Tuning a minibinder against a glucose PTS IIA component

The target, the IIA component of a glucose-subfamily PTS system from Bacillota: MFGFGKKEKEIYAPVDGELIQINQVNDPVFSTKAMGEGFAIDPSNGKIFSPIKGTVTSIFPTKHAIGLVDKDGLEVLIHIGIDTVELAGEGFELLVAEGAKVKPSTPLVKVDLDYLAEKGKEATTMIVFPNLKEKKLSIHPGVVEAAATIGTLE

The starting design, an 89-residue minibinder: MSDRVAKAPATLTDKKTGETFEVTVVWTDRYLFAPVPPRGKRAEWIEAPASDVSGFGRLESVDPAAVEGRVLIVKDLSPDDEREYEIRF

Folding the sequences together gives this model.
């Protein structure tokens, strides 16, 4: 039987901060899980890393959201902040390009947290899995550091 | 601000290529999220404020079950990628 080792995928913190359940996000598109299962981090700094080993599939024109896929076709959407599409790319500096291979130590984007706060935007960063299907996400709220293992998908 | 989110099945058409996809559209009174045709089989999504969606005003408070036959036109927010999508419920 293939897969004698781990069958579960490790998920990593994309940013330093406080990990919270997705239902605690102040945006009903995410908190009702309309975009899928996930979690969020209230960031303590603005350097966003990849939550998985995979490939960058899309970067939103406004730079506040990045799509990823892993080798098995698991889709991941990183959405940085709430209502941050309205910033039209201001406050975001891309560190990767579409098609880049990434891992938990790979920085994706720098976010100017002071700028977001100046513009009245929450910096809460959502990680969602739109095609999770029957896999189960296991994560634990609390203080996390970027690139640390914070949970699994099974 | 509304705390309600709605979603409904729709047909998405890339107006440049004519290609169509069966999708689920998610929206609030301020925003619409929709999958878009992938470039080279990659997953893509749009997030569009109501101001960038033709026809949105009739959608934002509508019961999802009552959206049949409505048509929205969504513009790509990027000035360098002038893609338009038709969403038909």
């Amino acid at each position: 039987m293939f897969g004698f080792g781990k069958k579960e995928k490790e998920i990593y913190a994309p940013v330093d901060g406080e990990l919270i359940q997705i239902n605690q996000v102040n945006d009903p598109v995410f908190s009702t899980k309309a975009m899928g299962e996930g979690f969020a981090i209230d960031p303590s700094n603005g350097k966003i890393f990849s939550p998985i080993k995979g490939t960058v599939t899309s970067i939103f024109p406004t730079k506040h959201a990045i799509g990823l896929v892993d080798k098995d076709g698991l889709e991941v959407l990183i959405h940085i902040g709430i209502d941050t599409v309205e910033l039209a790319g201001e406050g975001f500096e891309l560190l990767v390009a579409e098609g880049a291979k990434v891992k938990p130590s790979t920085p994706l984007v720098k976010v100017d947290l002071d700028y977001l706060a100046e513009k009245g935007k929450e910096a809460t960063t959502m990680i969602v899995f739109p095609n999770l299907k029957e896999k189960k996400l296991s994560i634990h709220p609390g203080v996390v550091e970027a690139a640390a293992t914070i949970g699994t998908l099974e | 601000m509304s705390d309600r989110v709605a979603k409904a099945p729709a047909t998405l058409t890339d107006k440049k290529t004519g290609e169509t996809f069966e999708v689920t559209v998610v929206w609030t009174d301020r925003y619409l999220f929709a999958p878009v045709p992938p470039r080279g089989k990659r997953a893509e999504w749009i997030e569009a404020p109501a101001s960038d969606v033709s026809g949105f005003g009739r959608l934002e408070s509508v019961d999802p079950a009552a959206v049949e036959g409505r048509v929205l036109i969504v513009k790509d927010l990027s000035p360098d990628d002038e893609r338009e999508y038709e969403i038909r419920f």

The site centres on a hydrophobic patch of the target (Val29, Phe30, Met35, Phe60, Leu77), with His64 and His79 alongside and acidic residues around the rim. The binder initially covers it with Val5, Val26, Phe33 and Trp45. Its Glu47 hydrogen-bonds to both histidines, and its Arg30 pairs with the target's Asp83. All structures and outcomes here are computed, with each complex predicted and assessed at its interface rather than measured. Every candidate is built on, and compared with, the best so far, called the working design.

The first candidate combines Arg4→Phe, Val26→His and Tyr31→Arg, and is predicted to weaken binding. The binder's Val26 had rested against the target's Val29 and Ala34, while Arg4 and Tyr31 only grazed the surface. A polar histidine may suit that greasy spot poorly, but the new complex cannot be modelled reliably, and no single change can be blamed.

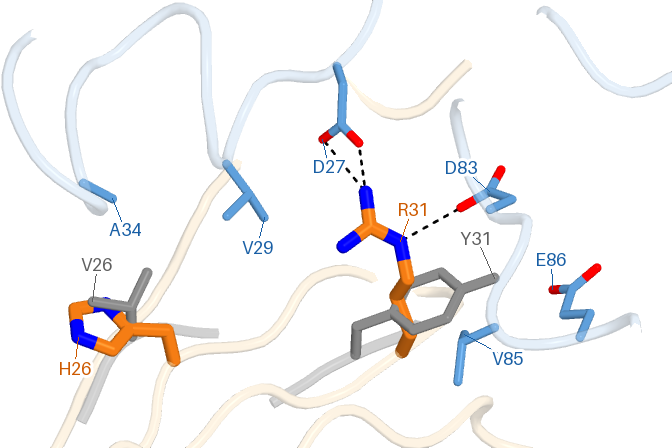
Tyr31→Arg and Val26→His near the target's Asp27, Val29, Ala34 and Asp83, with old side chains gray, new ones orange and target residues blue. Dashes in these pictures mark polar contacts in a single prediction; only those that persist from model to model count as bonds in the text.

With Pro35→Arg, the modelled interface improves. The proline, in the binder's third strand, had no lasting contact. Arginine forms a salt bridge with the target's Glu75 and lies against its Pro130, so the gain probably comes from a long, positive side chain reaching an unused acid. The binder's Glu47 also settles against the target's Phe60 and His64. Arg35 joins the working design.

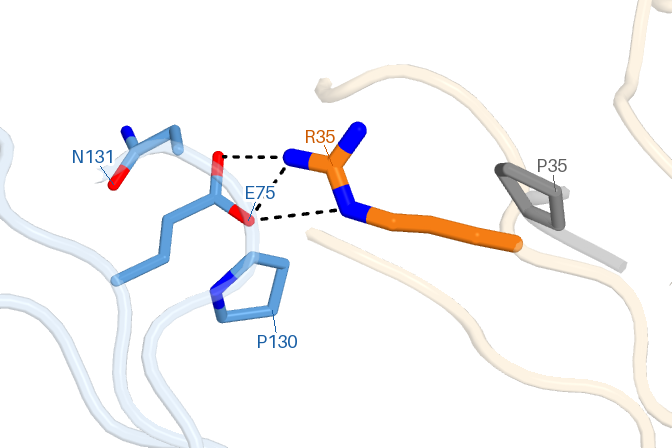
Pro35→Arg with the target's Glu75, Pro130 and Asn131.

Arg4→Lys, Lys41→Asp, Glu47→Asp and Ser78→Gly together are expected to reduce affinity sharply. Asp47, one carbon shorter than glutamate, keeps the hydrogen bonds to the target's histidines but no longer nestles against His79. Gly78 retains little of the serine's contact with the target's Pro61, and binder positions 4 and 41 lose their faint contacts. The binder's Phe33 also leaves the target's Phe60 and Leu77. Looser central packing could explain the drop, though the changes cannot be separated.

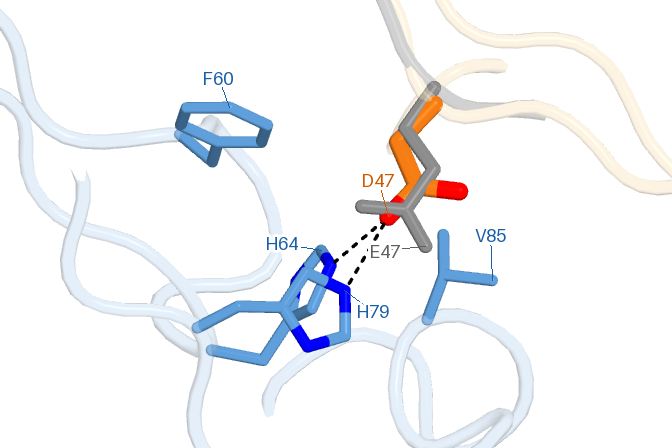
Glu47→Asp with the target's Phe60, His64, His79 and Val85.

Next come Lys41→Pro, Ala43→Arg and Leu77→Met, which leave predicted binding about the same. Arg43 leans on the target's Thr57 and Met77 on its Thr62, both firmer contacts than before, while Pro41 loses a marginal one. These additions at the edge bring no evident net benefit and are not kept.

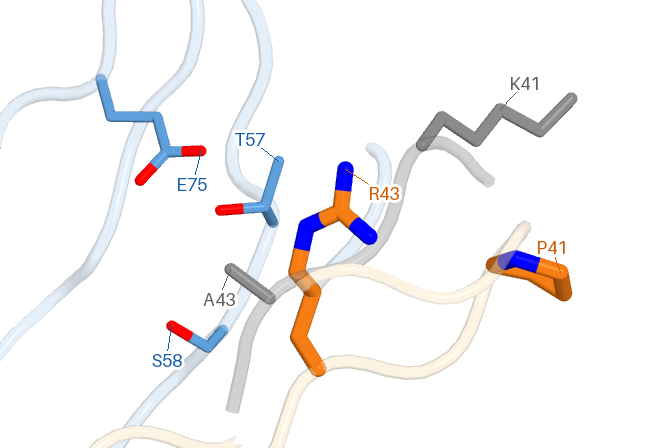
Ala43→Arg and Lys41→Pro near the target's Thr57, Ser58 and Glu75.

The modelled interface deteriorates with Tyr31→Leu. In the working design, this third-strand tyrosine now hydrogen-bonds to the target's Asp27 and lies against Asp27 and Val29. Leucine cannot form that bond and only brushes the target's Asp83 and Val85. The binder's Phe33 also shifts from the target's Phe60 and Leu77 toward Val29 and Phe30, so the tyrosine may help position its neighbour.

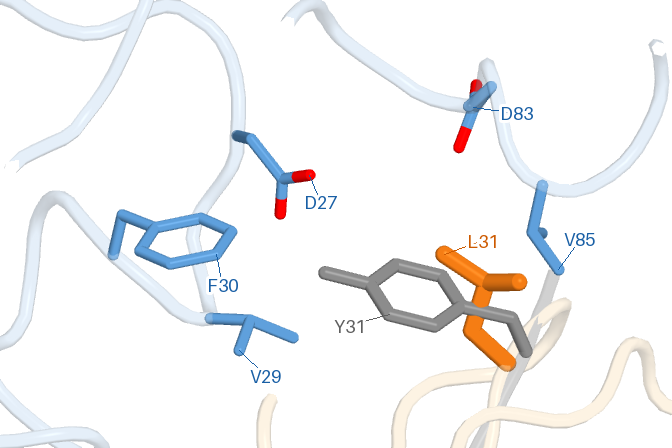
Tyr31→Leu with the target's Asp27, Val29, Phe30, Asp83 and Val85.

The candidate carrying Trp45→Tyr, Asp52→Asn, Asp76→Glu and Pro79→Leu is predicted to strengthen binding. Tyr45, in the fourth strand, keeps the tryptophan's contacts with the target's Met35, Phe60, Leu77 and Pro130 and adds a hydrogen bond to Glu75, as suits a ring with a polar tip. Leu79 reaches the target's Ala88, Gly89 and Glu90, where the proline had merely skimmed Pro61. Glu76 stays against that Pro61, and Asn52 remains out of contact. Positions 45 and 79 are plausible contributors, but neither is isolated. All four changes carry forward.

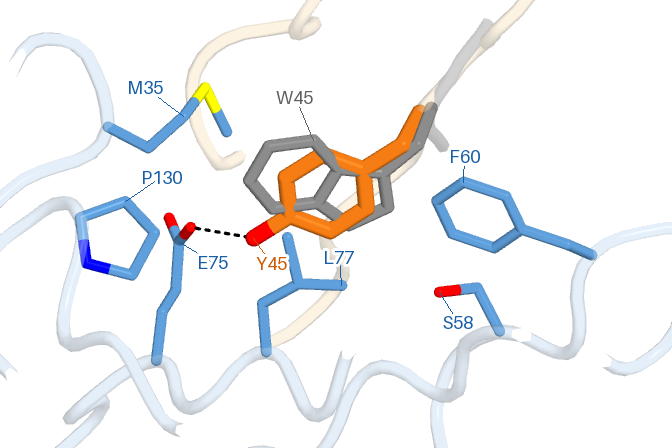
Trp45→Tyr with the target's Met35, Phe60, Glu75, Leu77 and Pro130.

Ala43→Arg, now on its own, has no clear effect on expected affinity. The loop alanine had touched the target's Glu75, and arginine makes a salt bridge there. The binder's Arg35 and Tyr45 already engage that acid, so another partner may add little. Alanine stays.

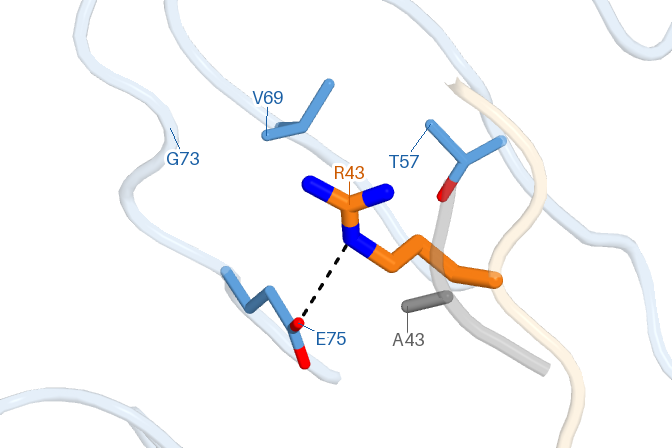
Ala43→Arg near the target's Thr57 and Glu75.

Ser2→Ile, Phe33→Val and Glu47→Tyr are predicted to weaken binding greatly. The binder's Ser2 made no stable contact, but Phe33 covered the target's Met35, Phe60, Leu77 and His79, and Glu47 bonded to both histidines. Valine has much less surface to offer, and tyrosine replaces a carboxylate with a bulky ring. Either could be costly, but the prediction yields no dependable arrangement to inspect.

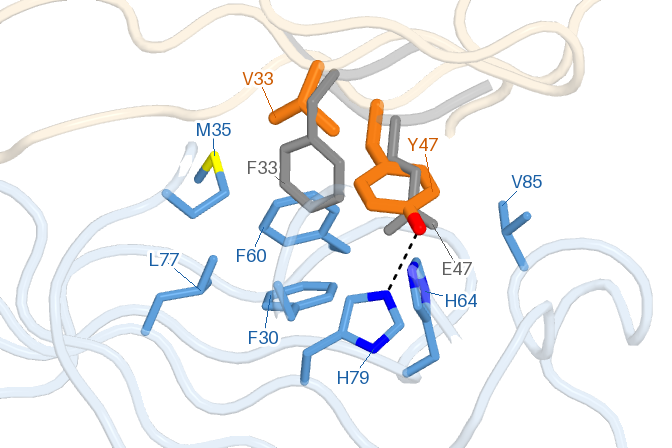
Glu47→Tyr and Phe33→Val with the target's Met35, Phe60, His64, Leu77 and His79.

After Leu79→Phe, the modelled interface is about as good as before. The ring only grazes the target's Ala88, giving up leucine's contacts with Gly89 and Glu90, and the binder's Ser78 comes away from the target's Pro61. Extra bulk in this loop apparently buys nothing, and leucine remains.

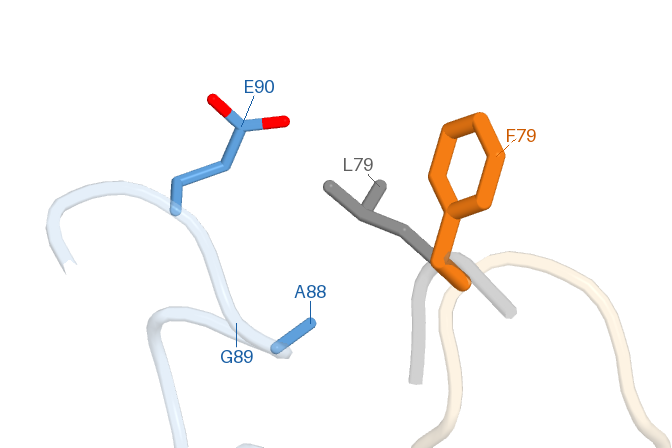
Leu79→Phe with the target's Ala88, Gly89 and Glu90.

Leu79→Glu leaves expected affinity essentially unchanged. Glutamate abandons the target's Ala88–Glu90 stretch for a faint contact with Lys63, and is not retained. Since both an aromatic and an acid are tolerated, leucine's side-chain contacts probably count for little.

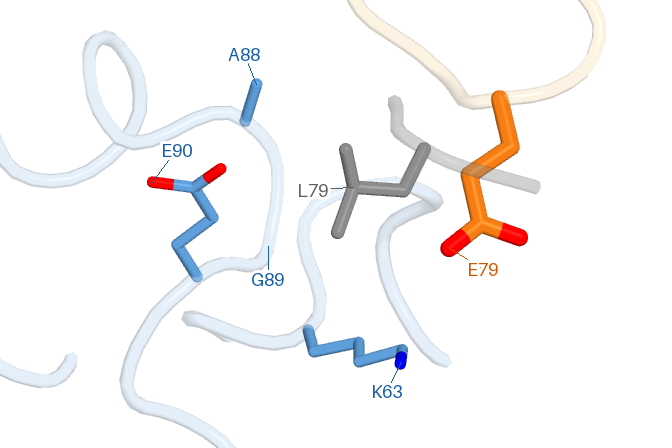
Leu79→Glu with the target's Lys63, Ala88, Gly89 and Glu90.

Val5→Ser is expected to reduce affinity. The valine, in a loop near the binder's N-terminus, sat against the target's Val29 and Thr32. Serine hydrogen-bonds to Thr32 and touches Pro28 but loses Val29. An exposed hydrogen bond, competing with water, seems a poor trade for hydrophobic cover.

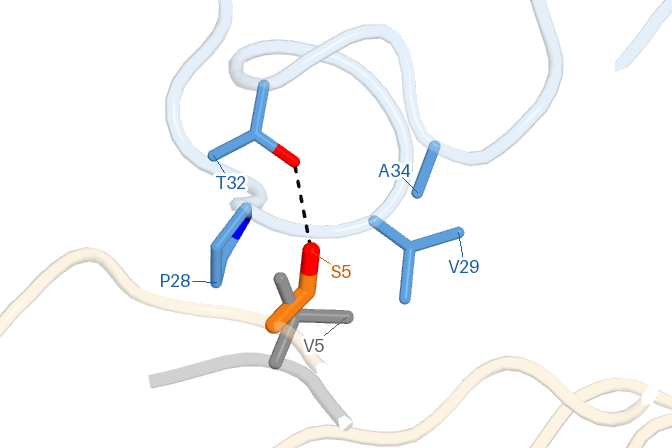
Val5→Ser with the target's Pro28, Val29, Thr32 and Ala34.

With Tyr31→Trp, the modelled interface deteriorates markedly. Tryptophan finds partners, hydrogen-bonding to the target's Asp83 and lying against Asp83, Val85 and Glu86, but it gives up Asp27 and Val29. Leucine lost those same contacts, which suggests that the tyrosine's particular fit matters more than aromatic size. The contacts do not explain why this drop is so large.

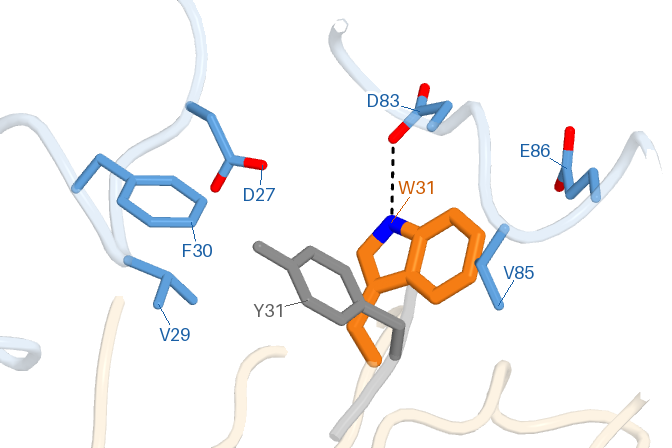
Tyr31→Trp with the target's Asp27, Val29, Asp83, Val85 and Glu86.

Arg4→Asp makes no real difference to predicted binding. The arginine only brushed the target's Pro28, and aspartate has no persistent contact. Even a charge reversal seems harmless this far out, and the working design stays as it is.

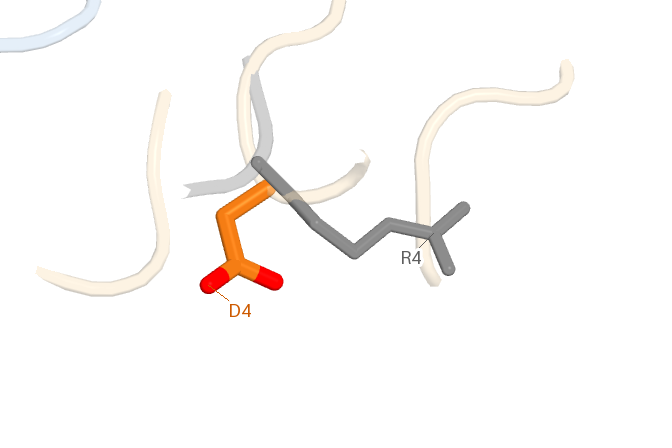
Arg4→Asp, with no target residue close enough to be drawn.

A candidate with Lys7→Arg, Pro49→Val and Leu77→Phe is predicted to weaken binding substantially. The binder's Lys7, in the first strand, hydrogen-bonded to the backbone of the target's Ala34, a bond arginine does not reproduce. Val49 keeps the proline's contact with the target's Glu86 but loses Val85, and Phe77 is as peripheral as the leucine was. Either loss could matter, as could removing proline's backbone restraint, but their shares are unknown.

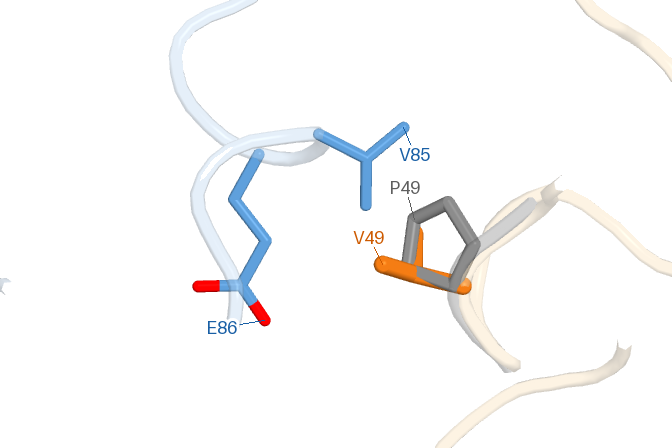
Pro49→Val with the target's Val85 and Glu86.

Leu77→Lys is expected to enhance affinity. Both residues, in the binder's fifth strand, only skim the target's Thr62 and Ala88. Elsewhere, the binder's Arg83 gains contact with the target's Pro61, while its Ala43 leaves Glu75 and its Tyr45 leaves Met35. The contacts offer no clear explanation, although an exposed positive charge might suit this acidic target. Lys77 enters the working design.

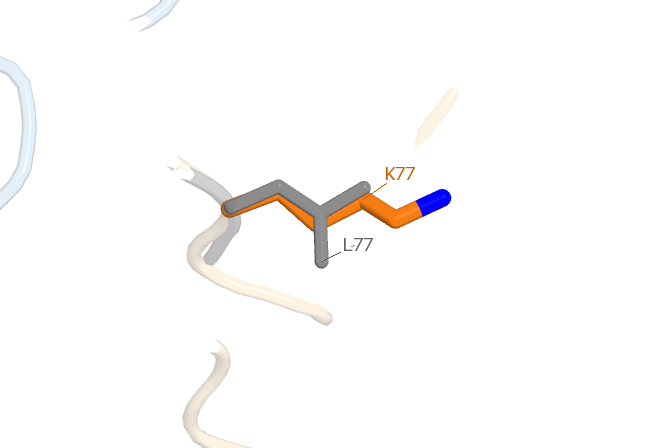
Leu77→Lys, with no target residue near enough to be drawn.

With Glu44→Leu, Arg58→Asp and Leu79→Val, the modelled interface improves. Binder positions 44 and 58 have no stable target contact before or after. Val79 preserves what the leucine makes at this stage, a backbone-to-backbone hydrogen bond with the target's Ala88 and contact with Glu90. The gains appear elsewhere: the binder's Asp80 forms a salt bridge with the target's Lys63, and its Tyr45 meets the target's Ser58. The effect may be indirect and cannot be assigned to one change. All three are kept.

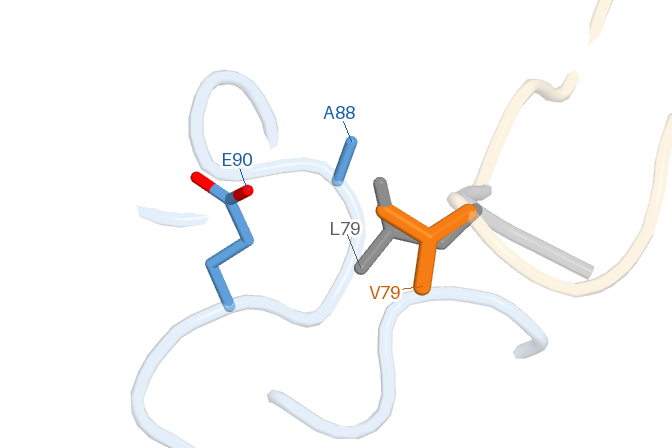
Leu79→Val with the target's Ala88 and Glu90.

That candidate is the best overall, with a confidently modelled interface and far stronger predicted binding than the start. It carries Pro35→Arg, Glu44→Leu, Trp45→Tyr, Asp52→Asn, Arg58→Asp, Asp76→Glu, Leu77→Lys and Pro79→Val.

Final design: MSDRVAKAPATLTDKKTGETFEVTVVWTDRYLFARVPPRGKRALYIEAPASNVSGFGDLESVDPAAVEGRVLIVKEKSVDDEREYEIRF

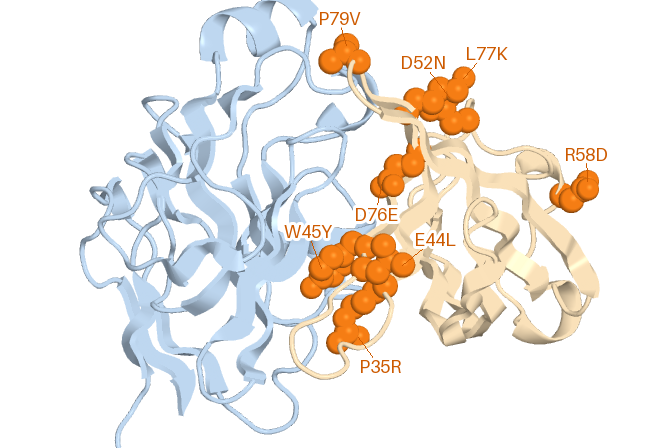
The whole final complex, with the target pale blue, the binder pale orange and side chains that differ from the start as orange spheres.

For this target, the predictions favor a hydrophobic centre ringed by well-placed polar groups. The clearest single-change evidence supports arginine at binder position 35 for the target's Glu75, tyrosine at 31 for its Asp27 and Val29, and a nonpolar valine at 5, also against Val29. Lysine is favored over leucine at 77, for less obvious reasons.

The best model also uses aromatics at binder positions 33 and 45 over the target's Phe60 and Leu77, Glu47 at its histidines, Val26 and Pro49 for packing, Lys7 for a backbone hydrogen bond, and Arg30 and Asp80 for salt bridges. These were changed only in groups or not at all, so their individual worth is less certain.

The predictions argue against leucine or tryptophan at 31 and serine at 5, and suggest caution in shrinking Phe33 or replacing Glu47. Binder positions 4, 43 and 79 look tolerant, but swapping in charge or bulk there brings no expected gain.